Mutating a minibinder against a bacterial hydrogenase maturation protease

The target is a hydrogenase maturation protease from Betaproteobacteria.

Target sequence: MSAPFVILACGNPSRGDDALGPQLLARLDAWLRAEGLAESFALIEDFQFQIEHALDLEARRAALFIDAGTGTPAPFTLQPVLPDDTPGHSTHAIPPAAVLAVYRRVVGGEPPPAHVLCVRGERFELGTGLSPAAAAHLEAAWPSLRAFCHALLQSTADGGKA

Starting minibinder: PTAAQRAEVERIFEQRVKDVKADKAKYGGDTAAIVTEVLLFHLEALHKNKASSQSVKEQRQKLLAL

The predicted pose of the binder on its target:
């Protein structure tokens, strides 16, 4: 069995603040390796969340989705997410709640407990780097992301009470 | 997954591509819903055969090119 936790980040690094997810994931990867925790977390990056990401949730104890958006309060939010298959089909992009609903359909049973870390972004123009506001929001989210990973590790130490 | 399982998944997917191509005009521009259902079927087949989901990105592009 591979890592008990999966962290999925989405974003196009070439589109301004859409780099928030990929940049957070890159920082997390370096930190997990430095802390000797890398084998506990599968890290997945994509431009968008898609139906195939439901298979990445199988046999996991918990999942975290990381994205960026203008709809979340600054600097970021970290909230649980439940399956929701409300119609909104796109050819490839779906929200995290829909990925969990795909899990129920494709894998069967209930998906693992999941959260979304959404970092507030301001601009998404092609060829720009992070805005100053987004960089500050990323810095604000960073300690919460580390604390979340520590909390996941502590929860599995009690014999499967997730 | 076995070679036989992979071949069956690919045969079924190729038949669904043909079906989408033949029925595209019938569905009146709701191609996204059709493509999504075909991909969900593909994903179920991959899971049942314990195959990786990496082919889904390629198959999505084939369907969108129709």

All structures and outcomes described here come from computation, and none was measured in an experiment.

The first variant carries p.Leu64Phe. Benchmarked against the starting design, which serves as the reference, it ranks lower for predicted binding. Leu64, in the binder's third helix, rests against Thr91 in a target loop. With phenylalanine there, the complex cannot be modelled reliably. The larger, stiffer ring may fit this loop poorly, but there are no dependable new contacts to confirm that.

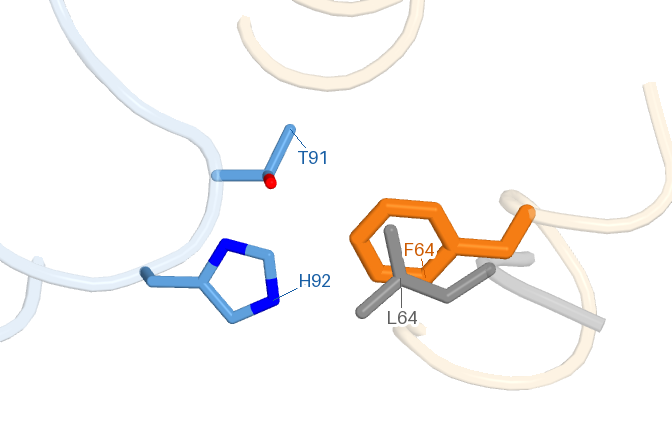
The p.Leu64Phe site beside target Thr91 and His92, with the old side chain in gray, the new one in orange and target residues in blue. In every panel, a dashed line is a polar contact in that particular model; the text follows the consensus of the predictions, so the two can differ.

The binder with p.Arg60Ser is expected to bind much less avidly than the reference. Arg60, also in the third helix, forms a salt bridge with target Glu52, lies against and hydrogen bonds to Gln50, and reaches the backbone of Thr91. Serine is short and uncharged, so it probably cannot take over this network, and no trustworthy binding arrangement emerges.

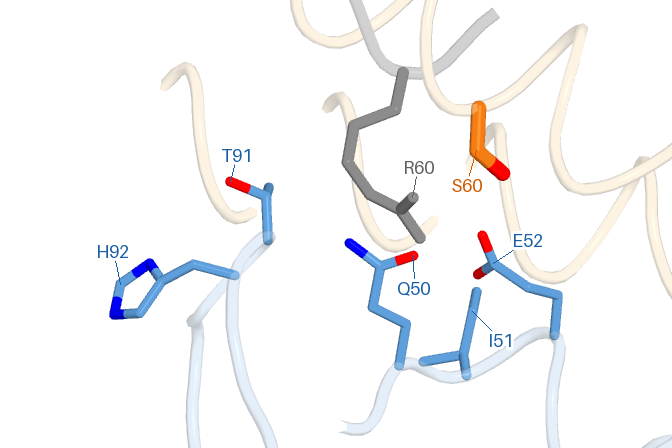
The p.Arg60Ser site with target Gln50, Ile51, Glu52, Thr91 and His92.

After p.Glu44Pro, the binder is predicted to hold the target far more tightly than the reference does. Glu44, in the second helix, pairs with target Arg105 and touches Val106. Proline keeps only the Val106 contact, and the binder shifts on the target. Binder Thr36 now meets target Ile51, while binder Ser53 settles against Glu52 and hydrogen bonds to Asp56. The binder also gives up the links from its Glu37 to Arg105, its Leu43 to Glu52 and its Arg60 to the Thr91 backbone.

Proline usually strains a helix, but here its compact ring may suit the nonpolar Val106 and allow a better overall fit, even at the cost of two salt bridges. This variant becomes the reference.

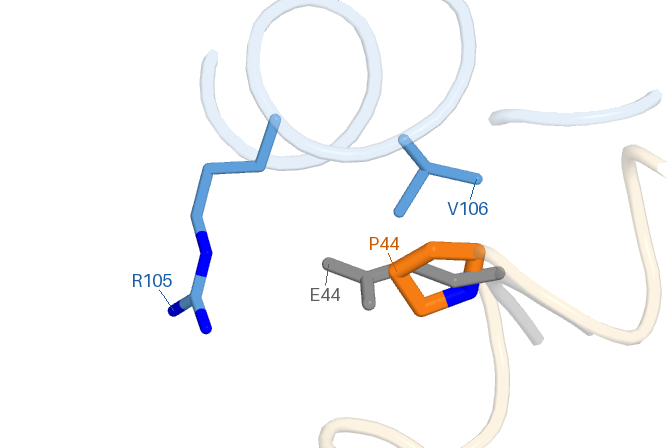
The p.Glu44Pro site with target Arg105 and Val106.

Relative to this new reference, p.Arg60Met makes the predicted interaction much weaker. In the shifted arrangement, binder Arg60 still forms its salt bridge with target Glu52, whereas the methionine variant finds no reliable placement. Methionine offers much of arginine's length without its charge, which suggests that reach alone is not enough beside this acidic residue.

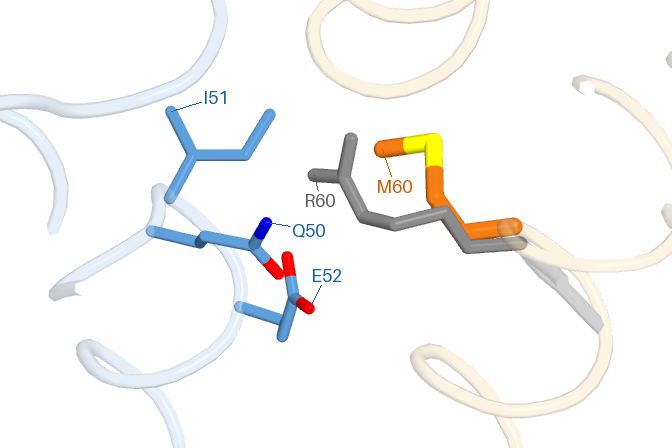
The p.Arg60Met site with target Gln50, Ile51 and Glu52.

Benchmarked against the reference, the variant combining p.Ala51Val and p.Ser53Asn ranks far lower for predicted binding. Binder position 51, in a loop, only grazes target Leu55 with either side chain. At position 53, in the third helix, asparagine preserves serine's contacts with target Glu52 and Asp56 and adds a hydrogen bond to the Glu52 backbone. Binder Thr36 loses touch with target Ile51. These modest changes do not explain so large a drop, and neither mutation can be singled out.

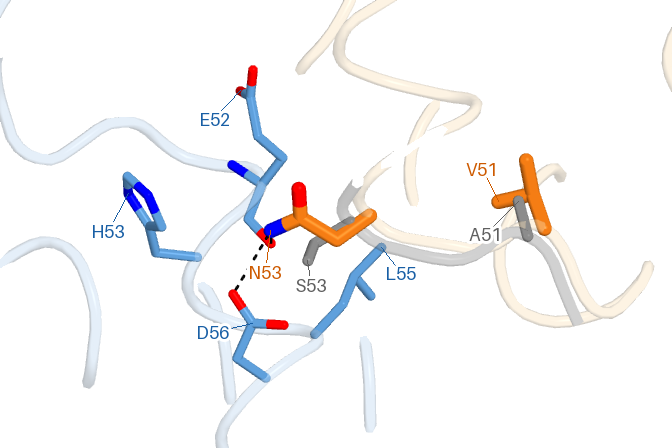
The p.Ser53Asn and p.Ala51Val sites with target Glu52, His53, Leu55 and Asp56.

The binder with p.Ala33Pro and p.Ala51Leu should, by prediction, bind less avidly than the reference. Position 33, in the second helix, merely brushes target Thr91 before and after, and position 51 stays just as marginal against target Leu55. The contact between binder Thr36 and target Ile51 again disappears. Neither new side chain gains any useful packing, but the contacts do not reveal which one causes the decline.

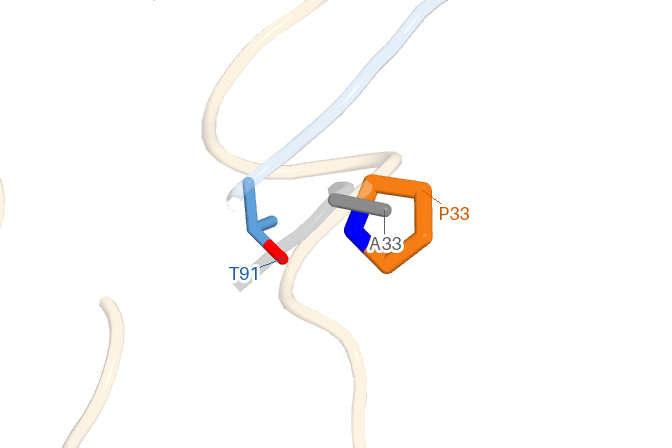
The p.Ala33Pro site with target Thr91.

After p.Lys57Tyr, the modelled binder holds the target more loosely than the reference does. Lys57, in the third helix, lies against Asp46 on a target strand and forms a salt bridge with it. Tyrosine makes only glancing contact with Asp46 and Glu52. The likely cost is the lost charge pair, since a neutral ring is a poor substitute for lysine between two acidic residues.

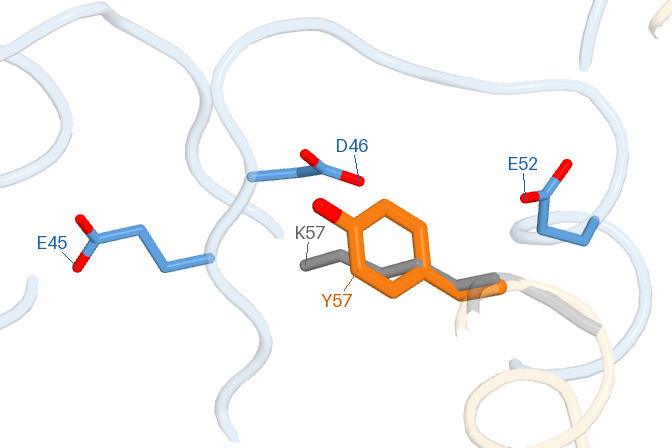
The p.Lys57Tyr site with target Glu45, Asp46 and Glu52.

Relative to the reference, p.Ala33Tyr greatly weakens the predicted interaction. Binder Ala33 has only a faint contact with target Thr91, and the tyrosine variant yields no dependable model of the complex. A faint contact need not mean there is space to fill, and the target loop may leave too little room for an aromatic ring.

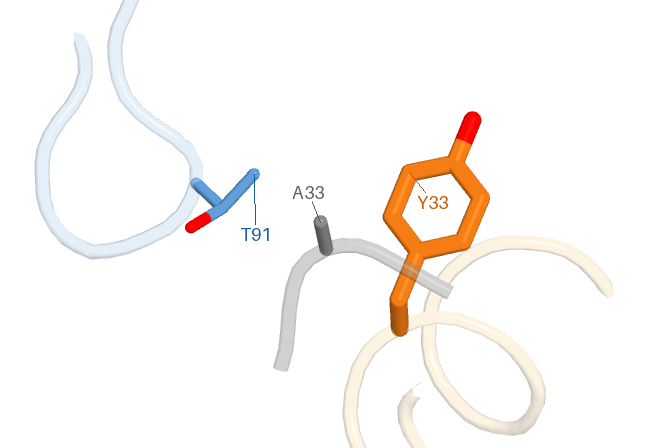
The p.Ala33Tyr variant laid onto the reference's pose, with target Thr91.

Benchmarked against the reference, the p.Leu40Ala variant ranks about equally for predicted binding. Leu40, in the second helix, nestles against target Ile51, Val102 and Arg105, while alanine only skims Ile51 and Arg105. The contacts do not explain why losing this packing costs so little, a reminder that a well-connected residue can still be replaceable. The reference keeps its leucine.

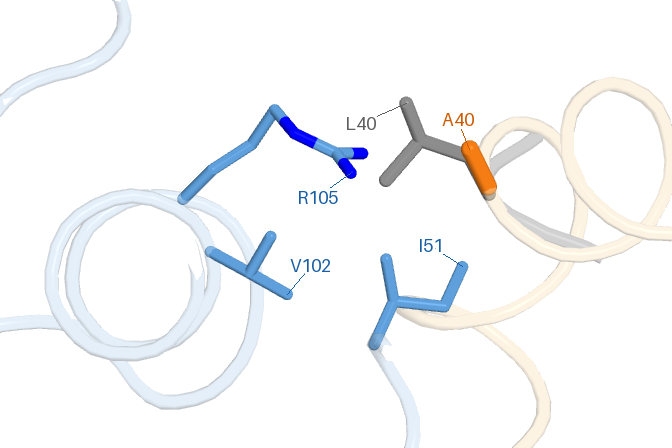
The p.Leu40Ala site with target Ile51, Val102 and Arg105.

The binder with p.Arg60Lys is expected to bind less avidly than the reference. Lysine preserves the salt bridge with target Glu52 and adds a hydrogen bond to Gln50, but binder Thr36 and Ser53 lose their packing on target Ile51 and Glu52, respectively. The penalty is milder than with serine or methionine. Together, these substitutions suggest that positive charge matters greatly here, and that arginine's longer, broader side chain presents it in a better geometry.

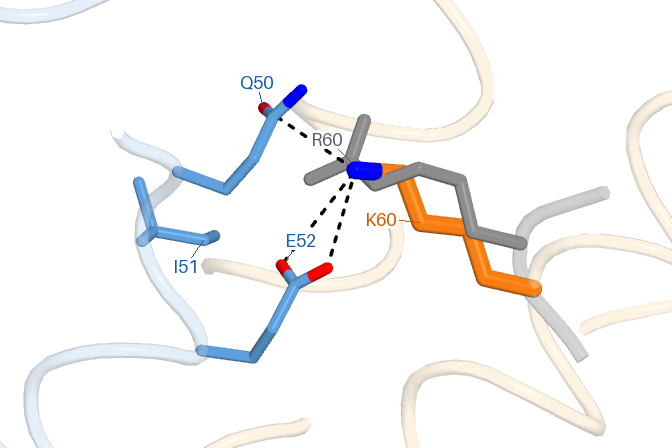
The p.Arg60Lys site with target Gln50, Ile51 and Glu52.

After p.Pro44Trp, the binder is predicted to hold the target far more loosely than the reference does. Tryptophan still touches target Val106, but the surrounding interface rearranges. Binder Ala33 and Thr36 meet target His89, and binder Val35 meets Thr91. Meanwhile, binder Thr36 and Leu39 leave target Ile51, and binder His47 loses its hydrogen bond to the Val106 backbone. The bulky ring probably disturbs the fit that proline allows, so being nonpolar seems insufficient at this position.

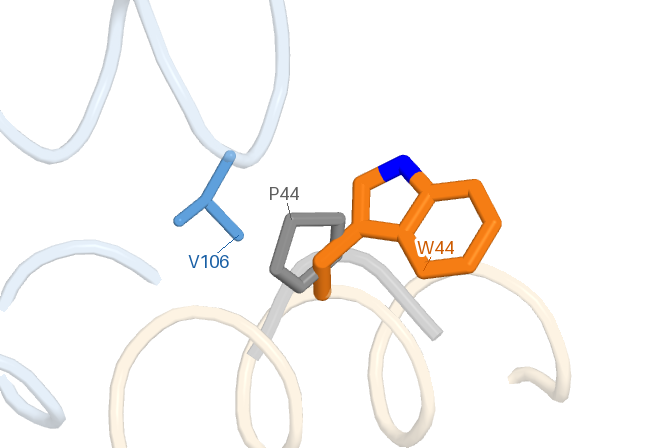
The p.Pro44Trp site with target Val106.

Relative to the reference, p.Ala3Leu together with p.Arg16Ala makes the predicted interaction stronger. Both positions lie in the binder's first helix, and neither makes a lasting contact with the target before or after. Binder Thr36 and Leu39 even lose their packing on target Ile51, so the contacts do not account for the gain. An indirect effect on the binder's fold or charge is possible, and the credit belongs to the pair. This variant becomes the reference, carrying both mutations along with p.Glu44Pro.

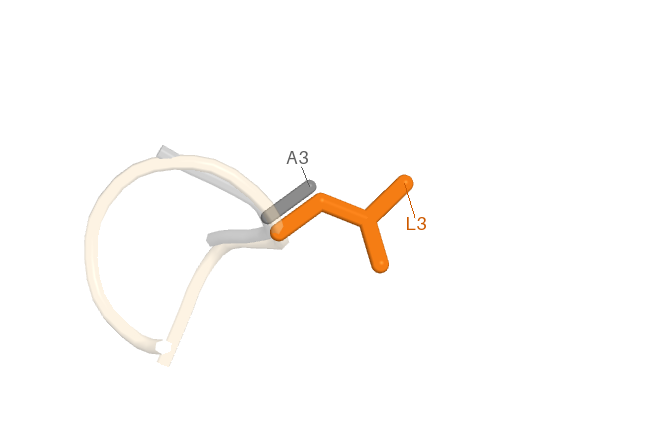
The p.Ala3Leu site, with no target residue close enough to be drawn.

Benchmarked against the updated reference, the p.Leu43Tyr variant ranks far lower for predicted binding. Leu43, in the second helix, sits in a hydrophobic patch formed by target Ile51, Leu55 and Val106. Tyrosine makes no stable contact at all, and its neighbors pull away too: binder Leu40 from Val102, Pro44 from Val106 and His47 from Leu55. Binder Ser53 picks up a contact with target His53. The patch apparently cannot take the larger, polar-tipped ring, which seems to unseat this stretch of helix.

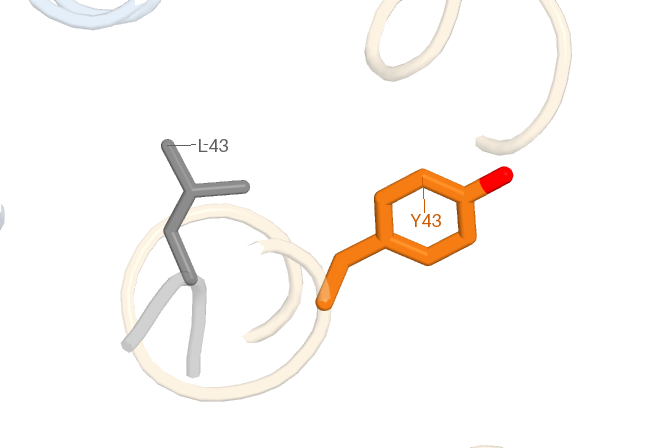
The p.Leu43Tyr site, with the old binder laid onto the new pose and no target residue close enough to be drawn.

The binder with p.Ala4Glu and p.Ala33Leu is expected to bind much less avidly than the reference. Binder Ala4, in the first helix, has no persistent target contact, and Ala33 lightly touches target Thr91 and His92. The variant cannot be placed on the target with any certainty. Crowding at position 33 would agree with the tyrosine result, although the new glutamate may also contribute.

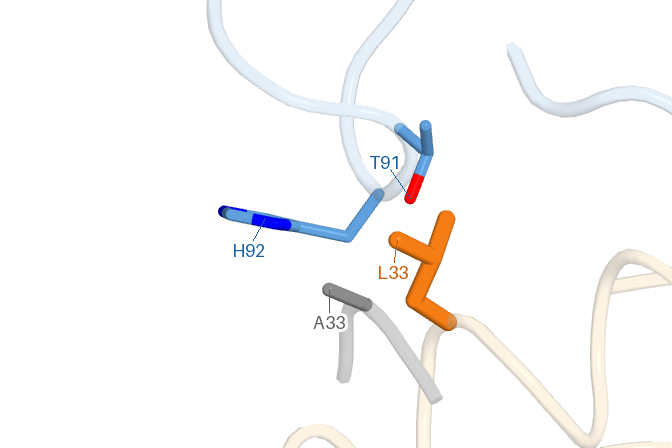
The p.Ala33Leu site in the variant laid onto the reference's pose, with target Thr91 and His92.

After p.Glu37Asp, the modelled binder holds the target about as tightly as the reference does. Glu37, in the second helix, lost its salt bridge with target Arg105 when Pro44 came in, and now just grazes Thr91. The shorter aspartate keeps the charge and makes no consistent contact. There was probably little to lose, and the reference is unchanged.

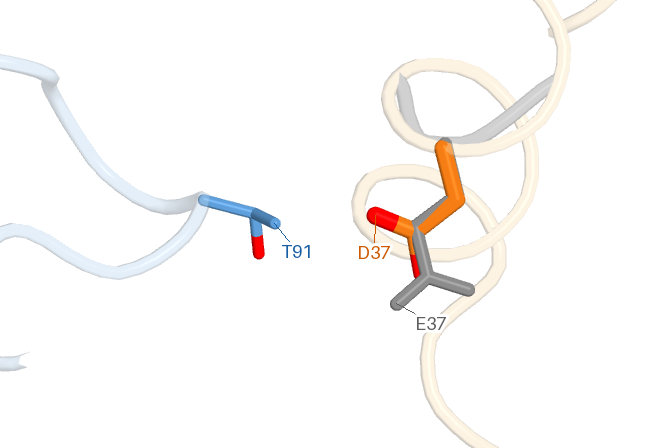
The p.Glu37Asp site with target Thr91.

Relative to the reference, p.Arg6Lys with p.Ala7Lys makes the predicted interaction neither appreciably stronger nor weaker. These first-helix positions stay clear of the target with either set of side chains, which fits the neutral result. Binder Leu43 does lose its contact with target Leu55, at no evident cost. The pair is not carried forward.

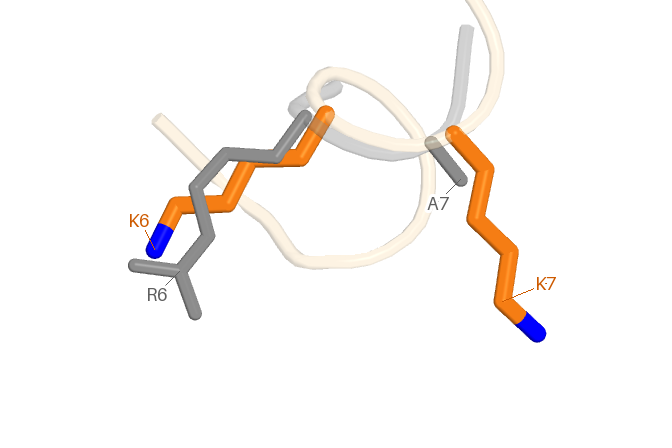
The p.Arg6Lys and p.Ala7Lys sites, with no target residue close enough to be drawn.

Benchmarked against the reference, the variant with p.Ala33Val and p.Leu40Met ranks about equally for predicted binding. Where binder Ala33 brushes target Thr91 and His92, valine brushes only His92. Methionine keeps leucine's packing on target Ile51 and Val102 and extends to Arg105, while binder Leu43 slips off Leu55. Position 40 again looks tolerant, and valine may be small enough for position 33, though the two effects could offset each other. Neither mutation is kept.

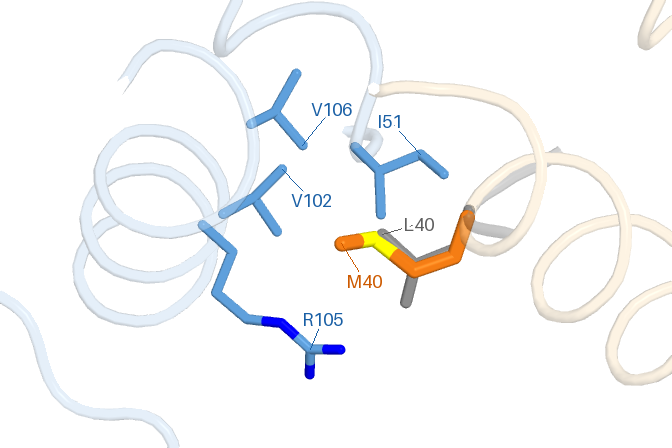
The p.Leu40Met site with target Ile51, Val102, Arg105 and Val106.

The binder with p.Leu43Ala and p.Pro44Leu should bind far less avidly than the reference, according to the prediction. The pair replaces both the leucine that covers target Ile51, Leu55 and Val106 and the proline beside Val106, and no credible bound arrangement results. Alanine may leave the patch underfilled, and leucine may be too large in place of proline, but this variant cannot separate the two.

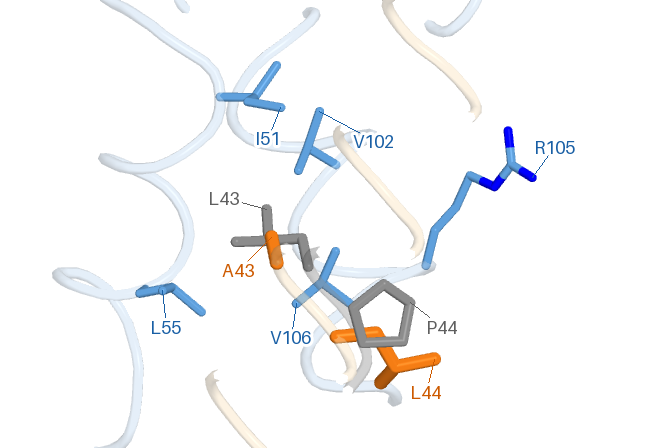
The p.Leu43Ala and p.Pro44Leu sites with target Ile51, Leu55, Val102, Arg105 and Val106.

The best design overall carries p.Ala3Leu, p.Arg16Ala and p.Glu44Pro. Its predicted binding is far better than that of the starting design, and its interface is modelled with confidence.

Final minibinder: PTLAQRAEVERIFEQAVKDVKADKAKYGGDTAAIVTEVLLFHLPALHKNKASSQSVKEQRQKLLAL

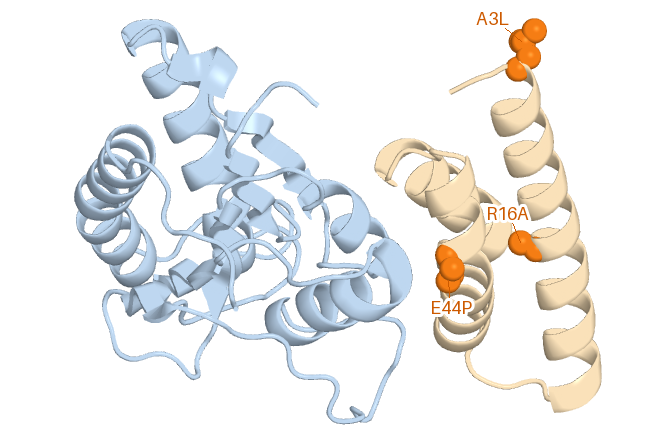
The whole final complex, with the target in pale blue, the binder in pale orange and the side chains that differ from the start as orange spheres.

The predictions favor a binder that covers the target's hydrophobic helical patch of Ile51, Leu55, Val102, Val106 and Val107 with moderately sized side chains. Leucine suits binder position 43 and proline suits position 44, while position 40 is more forgiving, accepting alanine and, alongside Val33, methionine. Binder His47, never mutated, extends this packing and hydrogen bonds to target Glu58.

Beside that patch, the predictions favor positive charges facing the target's acidic residues: arginine at binder position 60 for Glu52, and lysine at 57 for Asp46. Binder Ser53 hydrogen bonds to target Asp56 and joins binder Val56 against Glu52, while binder Asp30 hydrogen bonds to target His92. Away from the interface, Leu3 and Ala16 are favored as a pair, for reasons that remain unclear.

The changes to avoid, on these predictions, are removing the positive charge at binder position 57 or 60, placing a large aromatic ring at 43 or 44, and adding much bulk at 33 or 64, next to the target's Thr91 loop.